Substitutions in a minibinder against a STAS domain-containing protein

The target is a STAS domain-containing protein from Devosia, possibly one domain of it: MDLDALEGVRETLIEACDIGAVSIDAGAVERVATNGLFLLLSAAESARAHAVSFAIHNPSSVLLAAIDRLGLAERFKGLI

The starting binder is: NNVTINLPFALPESPEEDKILKAIAKILVAPGKSKKEFKKRIKKLIKLTKKYVKDKKVEKLLKELKKNVDDPDKVVKTLLKIFLRVDKVFLANN

The two are predicted to dock like this:
């Protein structure tokens, strides 16, 4: 994956929480690495800090399995 | 202003970053753990992060983490800042 594309995705997600309510469509997630999960948590925390709503919709079974594997289900509660 | 983001793909990560992030996860999932175990996990994260990441901003965040170990809300916020900076450092080095 291109480094510029990776930085663009990270910045778009984090900066979106400065603008308004954030809705994540995770229905097409086929693979998720640990940093992807933490990117979602960081975005959710930024949204909370800015009093902006944050929600993850249509979480794939791959995403849900990764959350459970790391024991992060409680941290994603209320986000999904 | 509503923003919808589609996540079609997981971001790549190195094995070294993965170790750091799993150490962060162990701190985030420690409800009901003793304060001694909680502080032990933070100390382990700090040692591991210093091993793989040489970055002045990360060092400052690790000091902030140690200062706020008794404030769980501040610990969570600092851990996520550490993640963002560590991930950026690993991406820049690849």
């Amino acid at each position: 994956m291109d480094l510029d594309a990776l930085e663009g995705v990270r910045e778009t997600l984090i900066e979106a929480c400065d603008i308004g309510a954030v809705s994540i469509d995770a229905g097409a997630v086929e693979r998720v690495a640990t940093n992807g999960l933490f990117l979602l948590l960081s975005a959710a925390e930024s949204a909370r800090a800015h009093a902006v709503s944050f929600a993850i919709h249509n979480p794939s079974s791959v995403l849900l399995a990764a959350i459970d594997r790391l024991g992060l289900a409680e941290r994603f509660k209320g986000l999904i | 202003n509503n923003v919808t983001i589609n996540l079609p793909f997981a971001l790549p990560e190195s094995p070294e970053e993965d170790k750091i992030l799993k150490a962060i996860a162990k701190i985030l999932v420690a409800p009901g753990k003793s304060k001694k175990e909680f502080k032990k996990r933070i100390k382990k994260l700090i040692k591991l992060t210093k091993k793989y990441v040489k970055d002045k901003k990360v060092e400052k965040l690790l000091k902030e983490l140690k200062k706020n170990v008794d404030d769980p809300d501040k610990v969570v916020k600092t851990l996520l800042k550490i993640f963002l900076r560590v991930d950026k450092v690993f991406l820049a080095n690849n």

All structures and binding effects described here are predicted by computation, not measured.

Q: In the binder's first helix, Glu17 grazes target Asn35 and Lys22 rests against target Leu70. What does E17K+K22R do?

A: Predicted binding is sharply reduced, and the binder has no reliable placement. Reversing the charge at position 17 is the more drastic chemical change, but this round cannot separate the substitutions. The starting design remains the template, the best design so far.

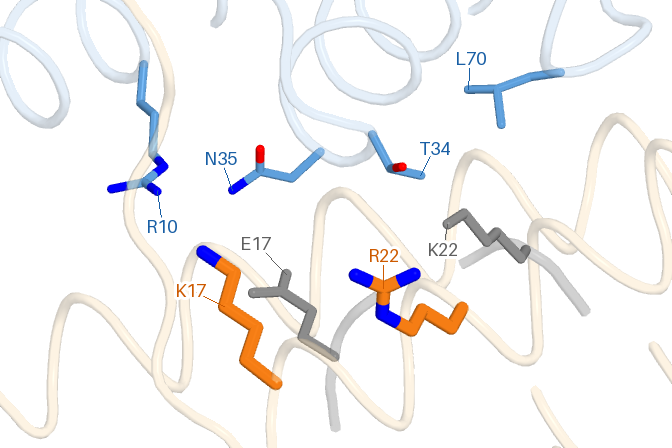
E17K+K22R near target Arg10, Thr34, Asn35 and Leu70, with old side chains in gray, new ones in orange and target residues in blue. Here and below, any dashes link polar atoms that lie close in one sampled model; the text goes by what most predictions agree on, which may be fewer bonds.

Q: Binder Leu91, in the fourth helix, lightly brushes target Leu3, Leu6 and Arg10. How does L91P fare?

A: It ranks lower and is dropped. Pro91 makes no lasting contact, and the binder also loses Phe83's contact with target Ser42 and Leu84's backbone hydrogen bond to target Arg10. Proline lacks the amide hydrogen that helices rely on, so it probably disturbs this one.

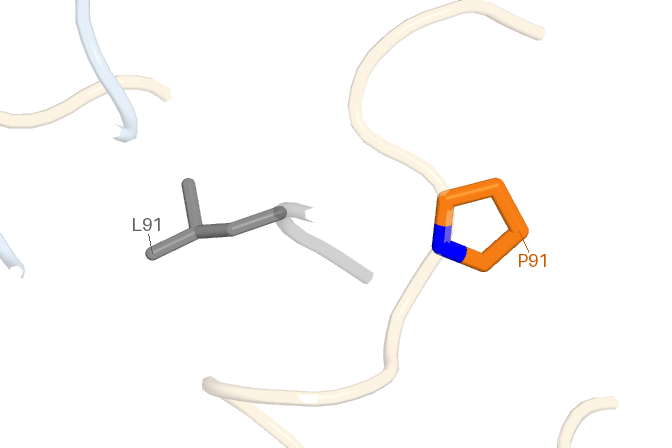
L91P, with the old binder laid onto the new pose and no target residue close enough to draw.

Q: Binder loop residue Glu13 lies against target Ala33, Thr34 and Asn35, hydrogen bonding to the backbone of the latter two. Ala25, in the first helix, touches target Phe38. What follows from E13L+A25V?

A: The pair is computed to be strongly unfavorable and is discarded. No dependable pose emerges. Leucine cannot make glutamate's side-chain hydrogen bonds, and valine may crowd Phe38, but neither effect is isolated.

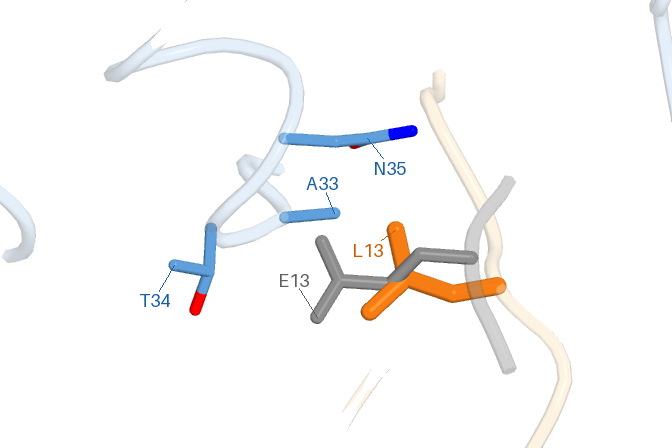
E13L beside target Ala33, Thr34 and Asn35.

Q: Leu11, in the same binder loop, contacts target Leu6 and Asn35. What about L11W?

A: This variant is expected to be a stronger binder and becomes the template. Trp11 keeps Leu6 and reaches target Ala33, Gly36 and Leu39. Nearby, binder Phe9 gains backbone hydrogen bonds with target Glu30 and Arg31. The broad indole ring likely fills a nonpolar hollow more fully than leucine and steadies the loop.

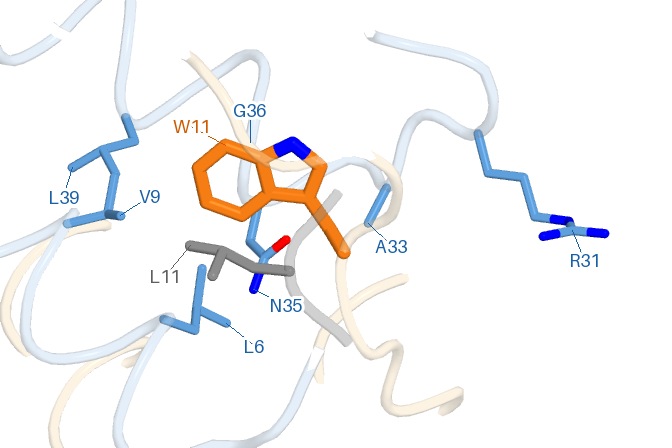
L11W among target Leu6, Val9, Arg31, Ala33, Asn35, Gly36 and Leu39.

Q: Binder Glu13 now touches only target Ala33, while Val29, in the first helix, meets target Gly71. How does E13I+V29K compare?

A: Predicted binding is improved, and both substitutions are carried forward. Ile13 contacts Ala33 and Asn35, Lys29 stays against Gly71, and binder Ala25 gains target Leu72. Isoleucine may suit this spot by sparing the cost of stripping water from a charge, though the credit cannot be divided. Since position 13 accepts a nonpolar residue here, A25V becomes the likelier problem in the earlier pair.

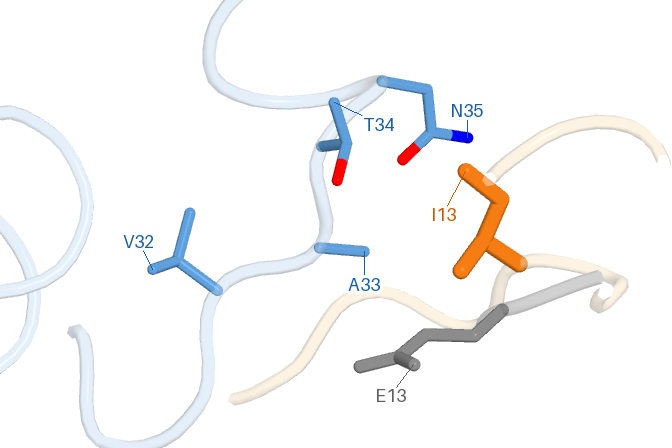
E13I next to target Val32, Ala33, Thr34 and Asn35.

Q: Binder Trp11 sits against target Leu6, Val9, Ala33, Gly36 and Leu39, and its neighbor Pro12 touches Leu6. What is the effect of W11I+P12S?

A: It is predicted to be deleterious, so the template stands. Ile11 keeps Leu6 and Ala33 and adds target Met1, but loses Val9, Gly36 and Leu39. Ser12 only skims target Asn35. The shorter reach at position 11 is a plausible cause, although serine may contribute.

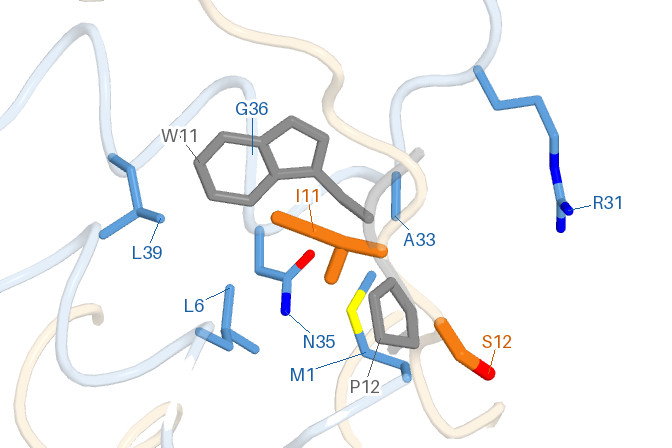
W11I+P12S with target Met1, Leu6, Arg31, Ala33, Asn35, Gly36 and Leu39.

Q: Lys19, in the binder's first helix, has no persistent contact with the target. What happens with K19E?

A: The variant is expected to be a weaker binder and is set aside. Glu19 makes no contact either, so its direct interactions do not explain the result. Binder Phe9 loses its backbone hydrogen bond with target Glu30, and the added negative charge may be unwelcome near an acidic target, but both explanations are tentative.

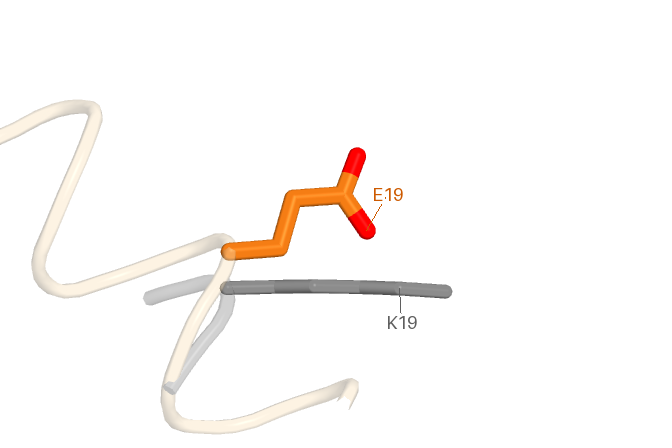
K19E, with no target residue near enough to be shown.

Q: Asn1, at the binder's amino terminus, shares a backbone hydrogen bond with target Ala21. Where does N1S rank?

A: Predicted binding is essentially unchanged, and Asn1 stays. Ser1 has only a faint contact with Ala21. Chain ends often fray, so this hydrogen bond probably contributes little.

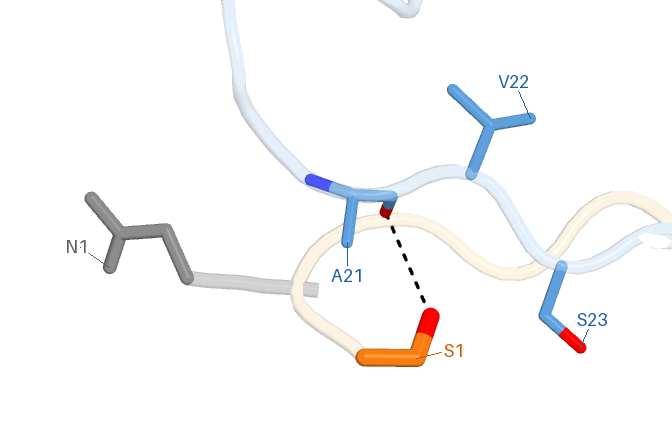
N1S near target Ala21, Val22 and Ser23, with the old binder laid onto the new pose.

Q: Binder loop residue Ala10 contacts target Arg31, and Leu80, in the fourth helix, leans on target Leu41 and Glu45. What comes of A10L+L80I?

A: The pair ranks far lower and is rejected, with no trustworthy model of the complex. Leucine adds bulk to the loop, while isoleucine branches closer to the backbone than leucine and may fit the helix contact poorly. Either could be responsible.

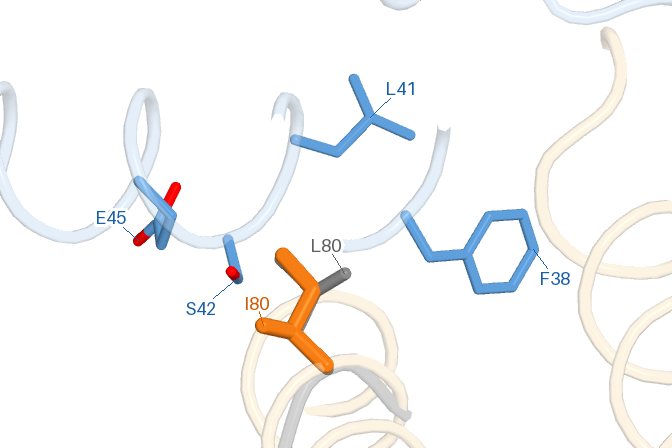
L80I facing target Phe38, Leu41, Ser42 and Glu45.

Q: Asp18, in the binder's first helix, hydrogen bonds to target Thr34, and Leu80 still meets target Leu41 and Glu45. How does D18Y+L80V do?

A: It is predicted to be strongly deleterious and is not kept. The binder's position becomes uncertain. Tyrosine is probably too large to reproduce aspartate's short hydrogen bond, and valine shortens the reach toward Leu41. Both Leu80 substitutions come with a partner, so the case for leucine is only suggestive.

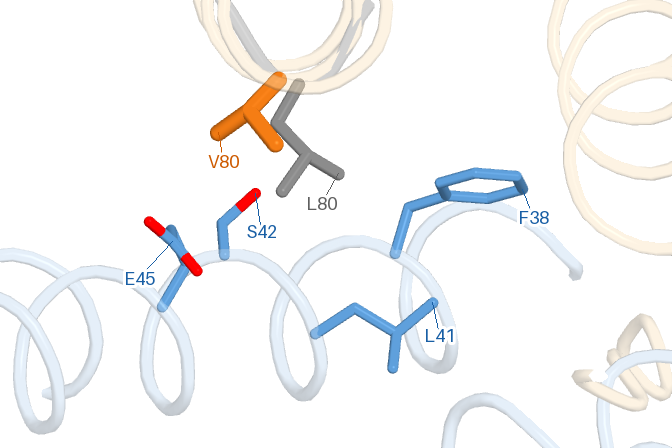
L80V with target Phe38, Leu41, Ser42 and Glu45, the variant laid onto the earlier design's pose.

Q: Thr4, in the binder's first strand, makes glancing contact with target Ser23. What does T4E bring?

A: It is predicted to be neutral, and the template is retained. Glu4 touches Ser23 just as lightly. This strand pairs with the target through the backbones of binder Val3 and Ile5, and the side chain between them likely points away from the packed face.

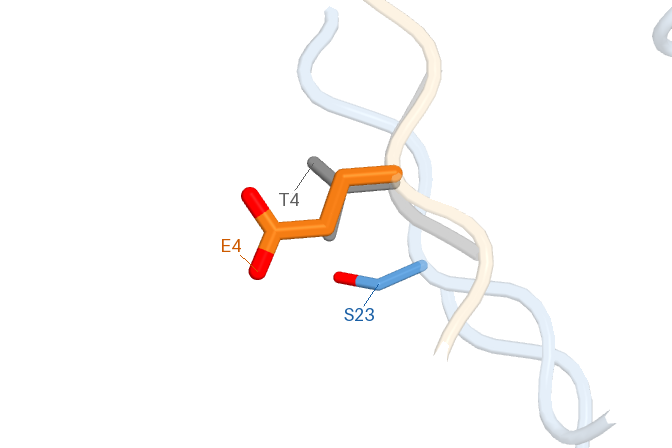
T4E alongside target Ser23.

Q: Ile24, in the binder's first helix, presses against target Phe38. What is the result of I24V?

A: The substitution is computed to be unfavorable, so Ile24 stays. Val24 still touches Phe38, but with one carbon fewer it probably covers the ring less snugly. Binder Phe9 again loses its hydrogen bond with target Glu30.

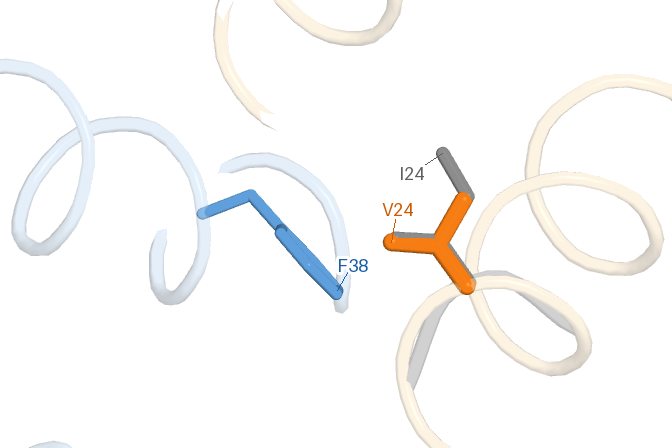
I24V against target Phe38.

Q: Binder Pro12 contacts target Leu6, and Lys22 contacts target Leu70. How does P12K+K22R turn out?

A: It ranks higher and becomes the template. Lys12 makes a backbone hydrogen bond to target Asn35, Arg22 keeps Leu70, and binder Pro8 gains target Ala5 and Leu6. That hydrogen bond also appears with Pro12 in several variants that rank no higher, so it is unlikely to be the whole reason. The loop may settle better, or lysine may suit the target's acidic amino terminus, but neither substitution is tested alone. The acceptance of Arg22 does cast suspicion on E17K in the first round.

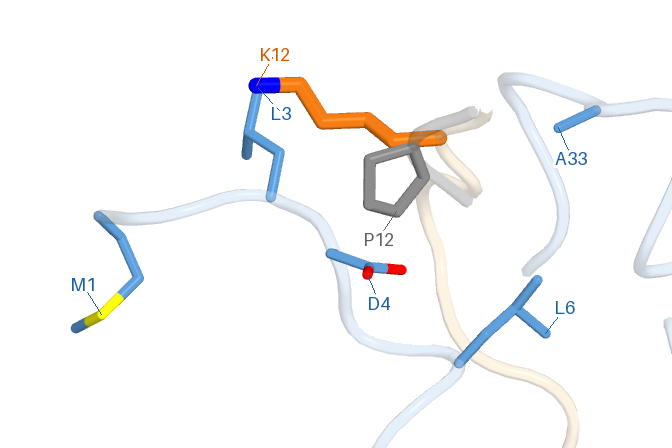
P12K near target Met1, Leu3, Asp4, Leu6 and Ala33.

Q: Leu28, in the binder's first helix, nestles against target Phe38, Leu72 and Arg75, with a backbone hydrogen bond to Arg75. Asp87, in the fourth helix, forms a salt bridge with target Arg10 and a hydrogen bond to Asn35. What does L28H+D87S do?

A: Predicted binding is greatly reduced, no credible pose remains, and the pair is dropped. Histidine brings polar atoms into a largely nonpolar contact, and serine lacks the charge for a salt bridge. Either change could be costly.

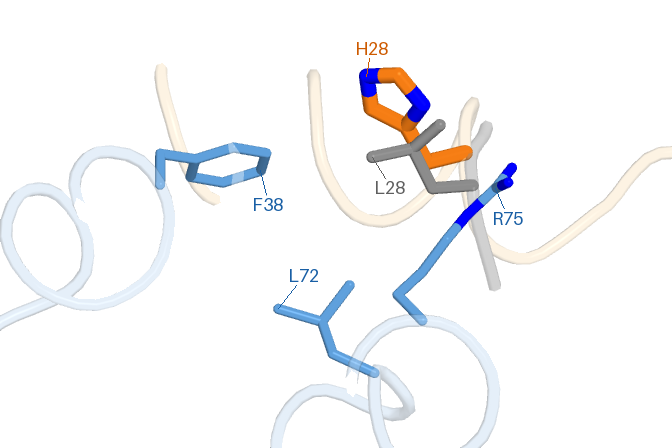
L28H with target Phe38, Leu72 and Arg75.

Q: Binder Trp11 now contacts target Leu6, Val29, Val32, Ala33, Gly36, Leu37 and Leu63, and shares a backbone hydrogen bond with Arg31. Binder Arg22 rests on target Leu70. What about W11K+R22E?

A: This variant is expected to be a much weaker binder and is not adopted. Lys11 merely brushes target Met1, Leu6, Ala33 and Asn35, while Glu22 trades Leu70 for a salt bridge with target Arg69. Vacating the nonpolar hollow probably outweighs that new bond, in keeping with the other rounds at position 11, though R22E may share the blame.

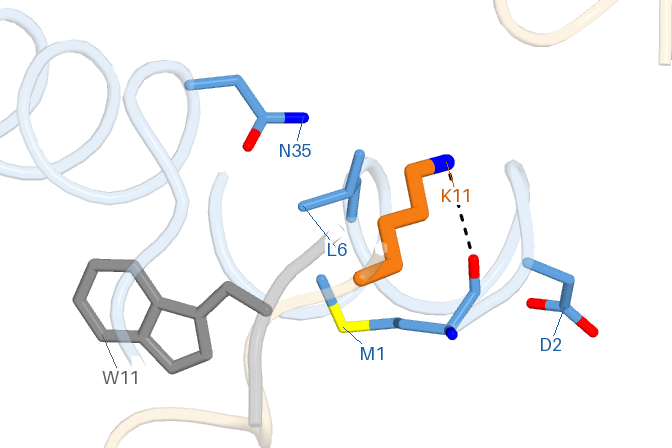
W11K near target Met1, Asp2, Leu6 and Asn35, with the old binder laid onto the new pose.

Q: Binder Glu17 is in slight contact with target Asn35, and Ile24 lies against target Phe38. How does E17T+I24W fare?

A: It is computed to be highly unfavorable and is discarded, with no convincing bound arrangement. Tryptophan may overfill a space that valine underfills. However, both variants that replace Glu17 rank far lower, so that residue could matter more than its light contact suggests.

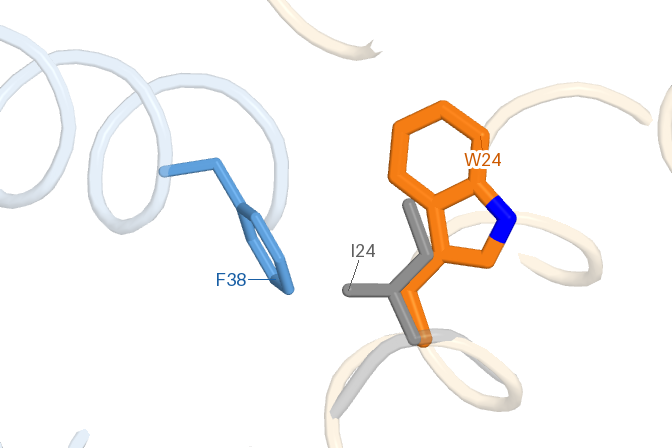
I24W beside target Phe38.

Q: Binder Ala10 still touches target Arg31. What does A10L do on its own?

A: It ranks far lower, and Ala10 stays. Leu10 makes a backbone hydrogen bond with Arg31 and contacts target Val32 and Gly36, but binder Leu7 loses target Ala26 and Val29, and Ile5 loses target Val9. Leucine seems to intrude where Trp11 sits and shift the loop. This substitution could account for the earlier A10L+L80I result, leaving the effect of L80I unresolved.

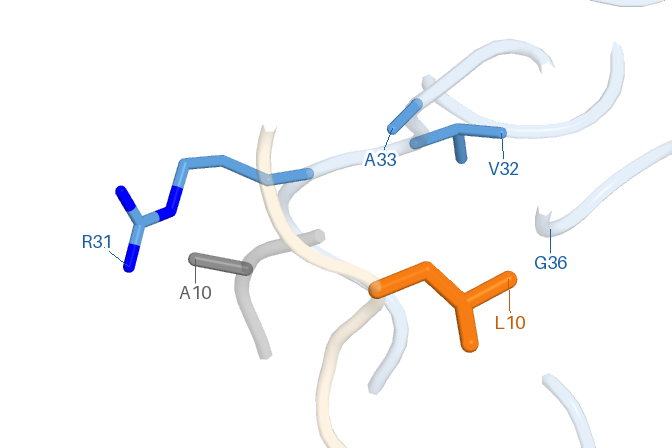
A10L with target Arg31, Val32, Ala33 and Gly36, the old binder laid onto the new pose.

The best design overall carries L11W+P12K+E13I+K22R+V29K. It ranks far higher than the start, and its interface is predicted with confidence.

Its sequence is: NNVTINLPFAWKISPEEDKILRAIAKILKAPGKSKKEFKKRIKKLIKLTKKYVKDKKVEKLLKELKKNVDDPDKVVKTLLKIFLRVDKVFLANN

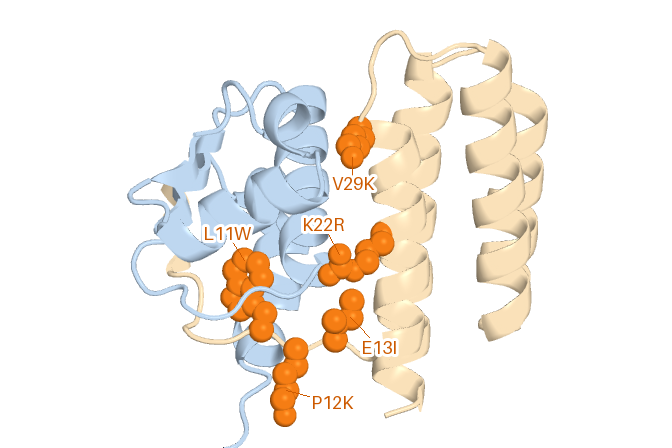
The whole final complex, with the target in pale blue, the binder in pale orange and side chains that differ from the start as orange spheres.

The predictions favor a binder that pairs a strand with target Ala21, Ser23 and Asp25, lined by nonpolar Val3, Ile5 and Leu7, although those binder positions go untested. The clearest preference lies in the following loop: a large aromatic at binder position 11, filling the hollow around target Leu6, Ala33 and Gly36, with small Ala10 beside it. Lys12, Ile13, Arg22 and Lys29 are favored as members of pairs.

On the binder's helices, the predictions favor close-fitting nonpolar side chains around target Phe38, supplied by Leu21, Ile24, Ala25, Leu28 and Phe83, with Leu80 against target Leu41. Short acidic residues provide polar anchors, Asp18 to target Thr34 and Asp87 to target Arg10 and Asn35. Among these, only Ile24 is probed alone.

The predictions argue against extra bulk at binder position 10, a smaller or charged residue at 11, resizing 24, glutamate at 19 and proline at 91, and they suggest caution in replacing Glu17. Positions 1 and 4 appear to tolerate the polar substitutions tried.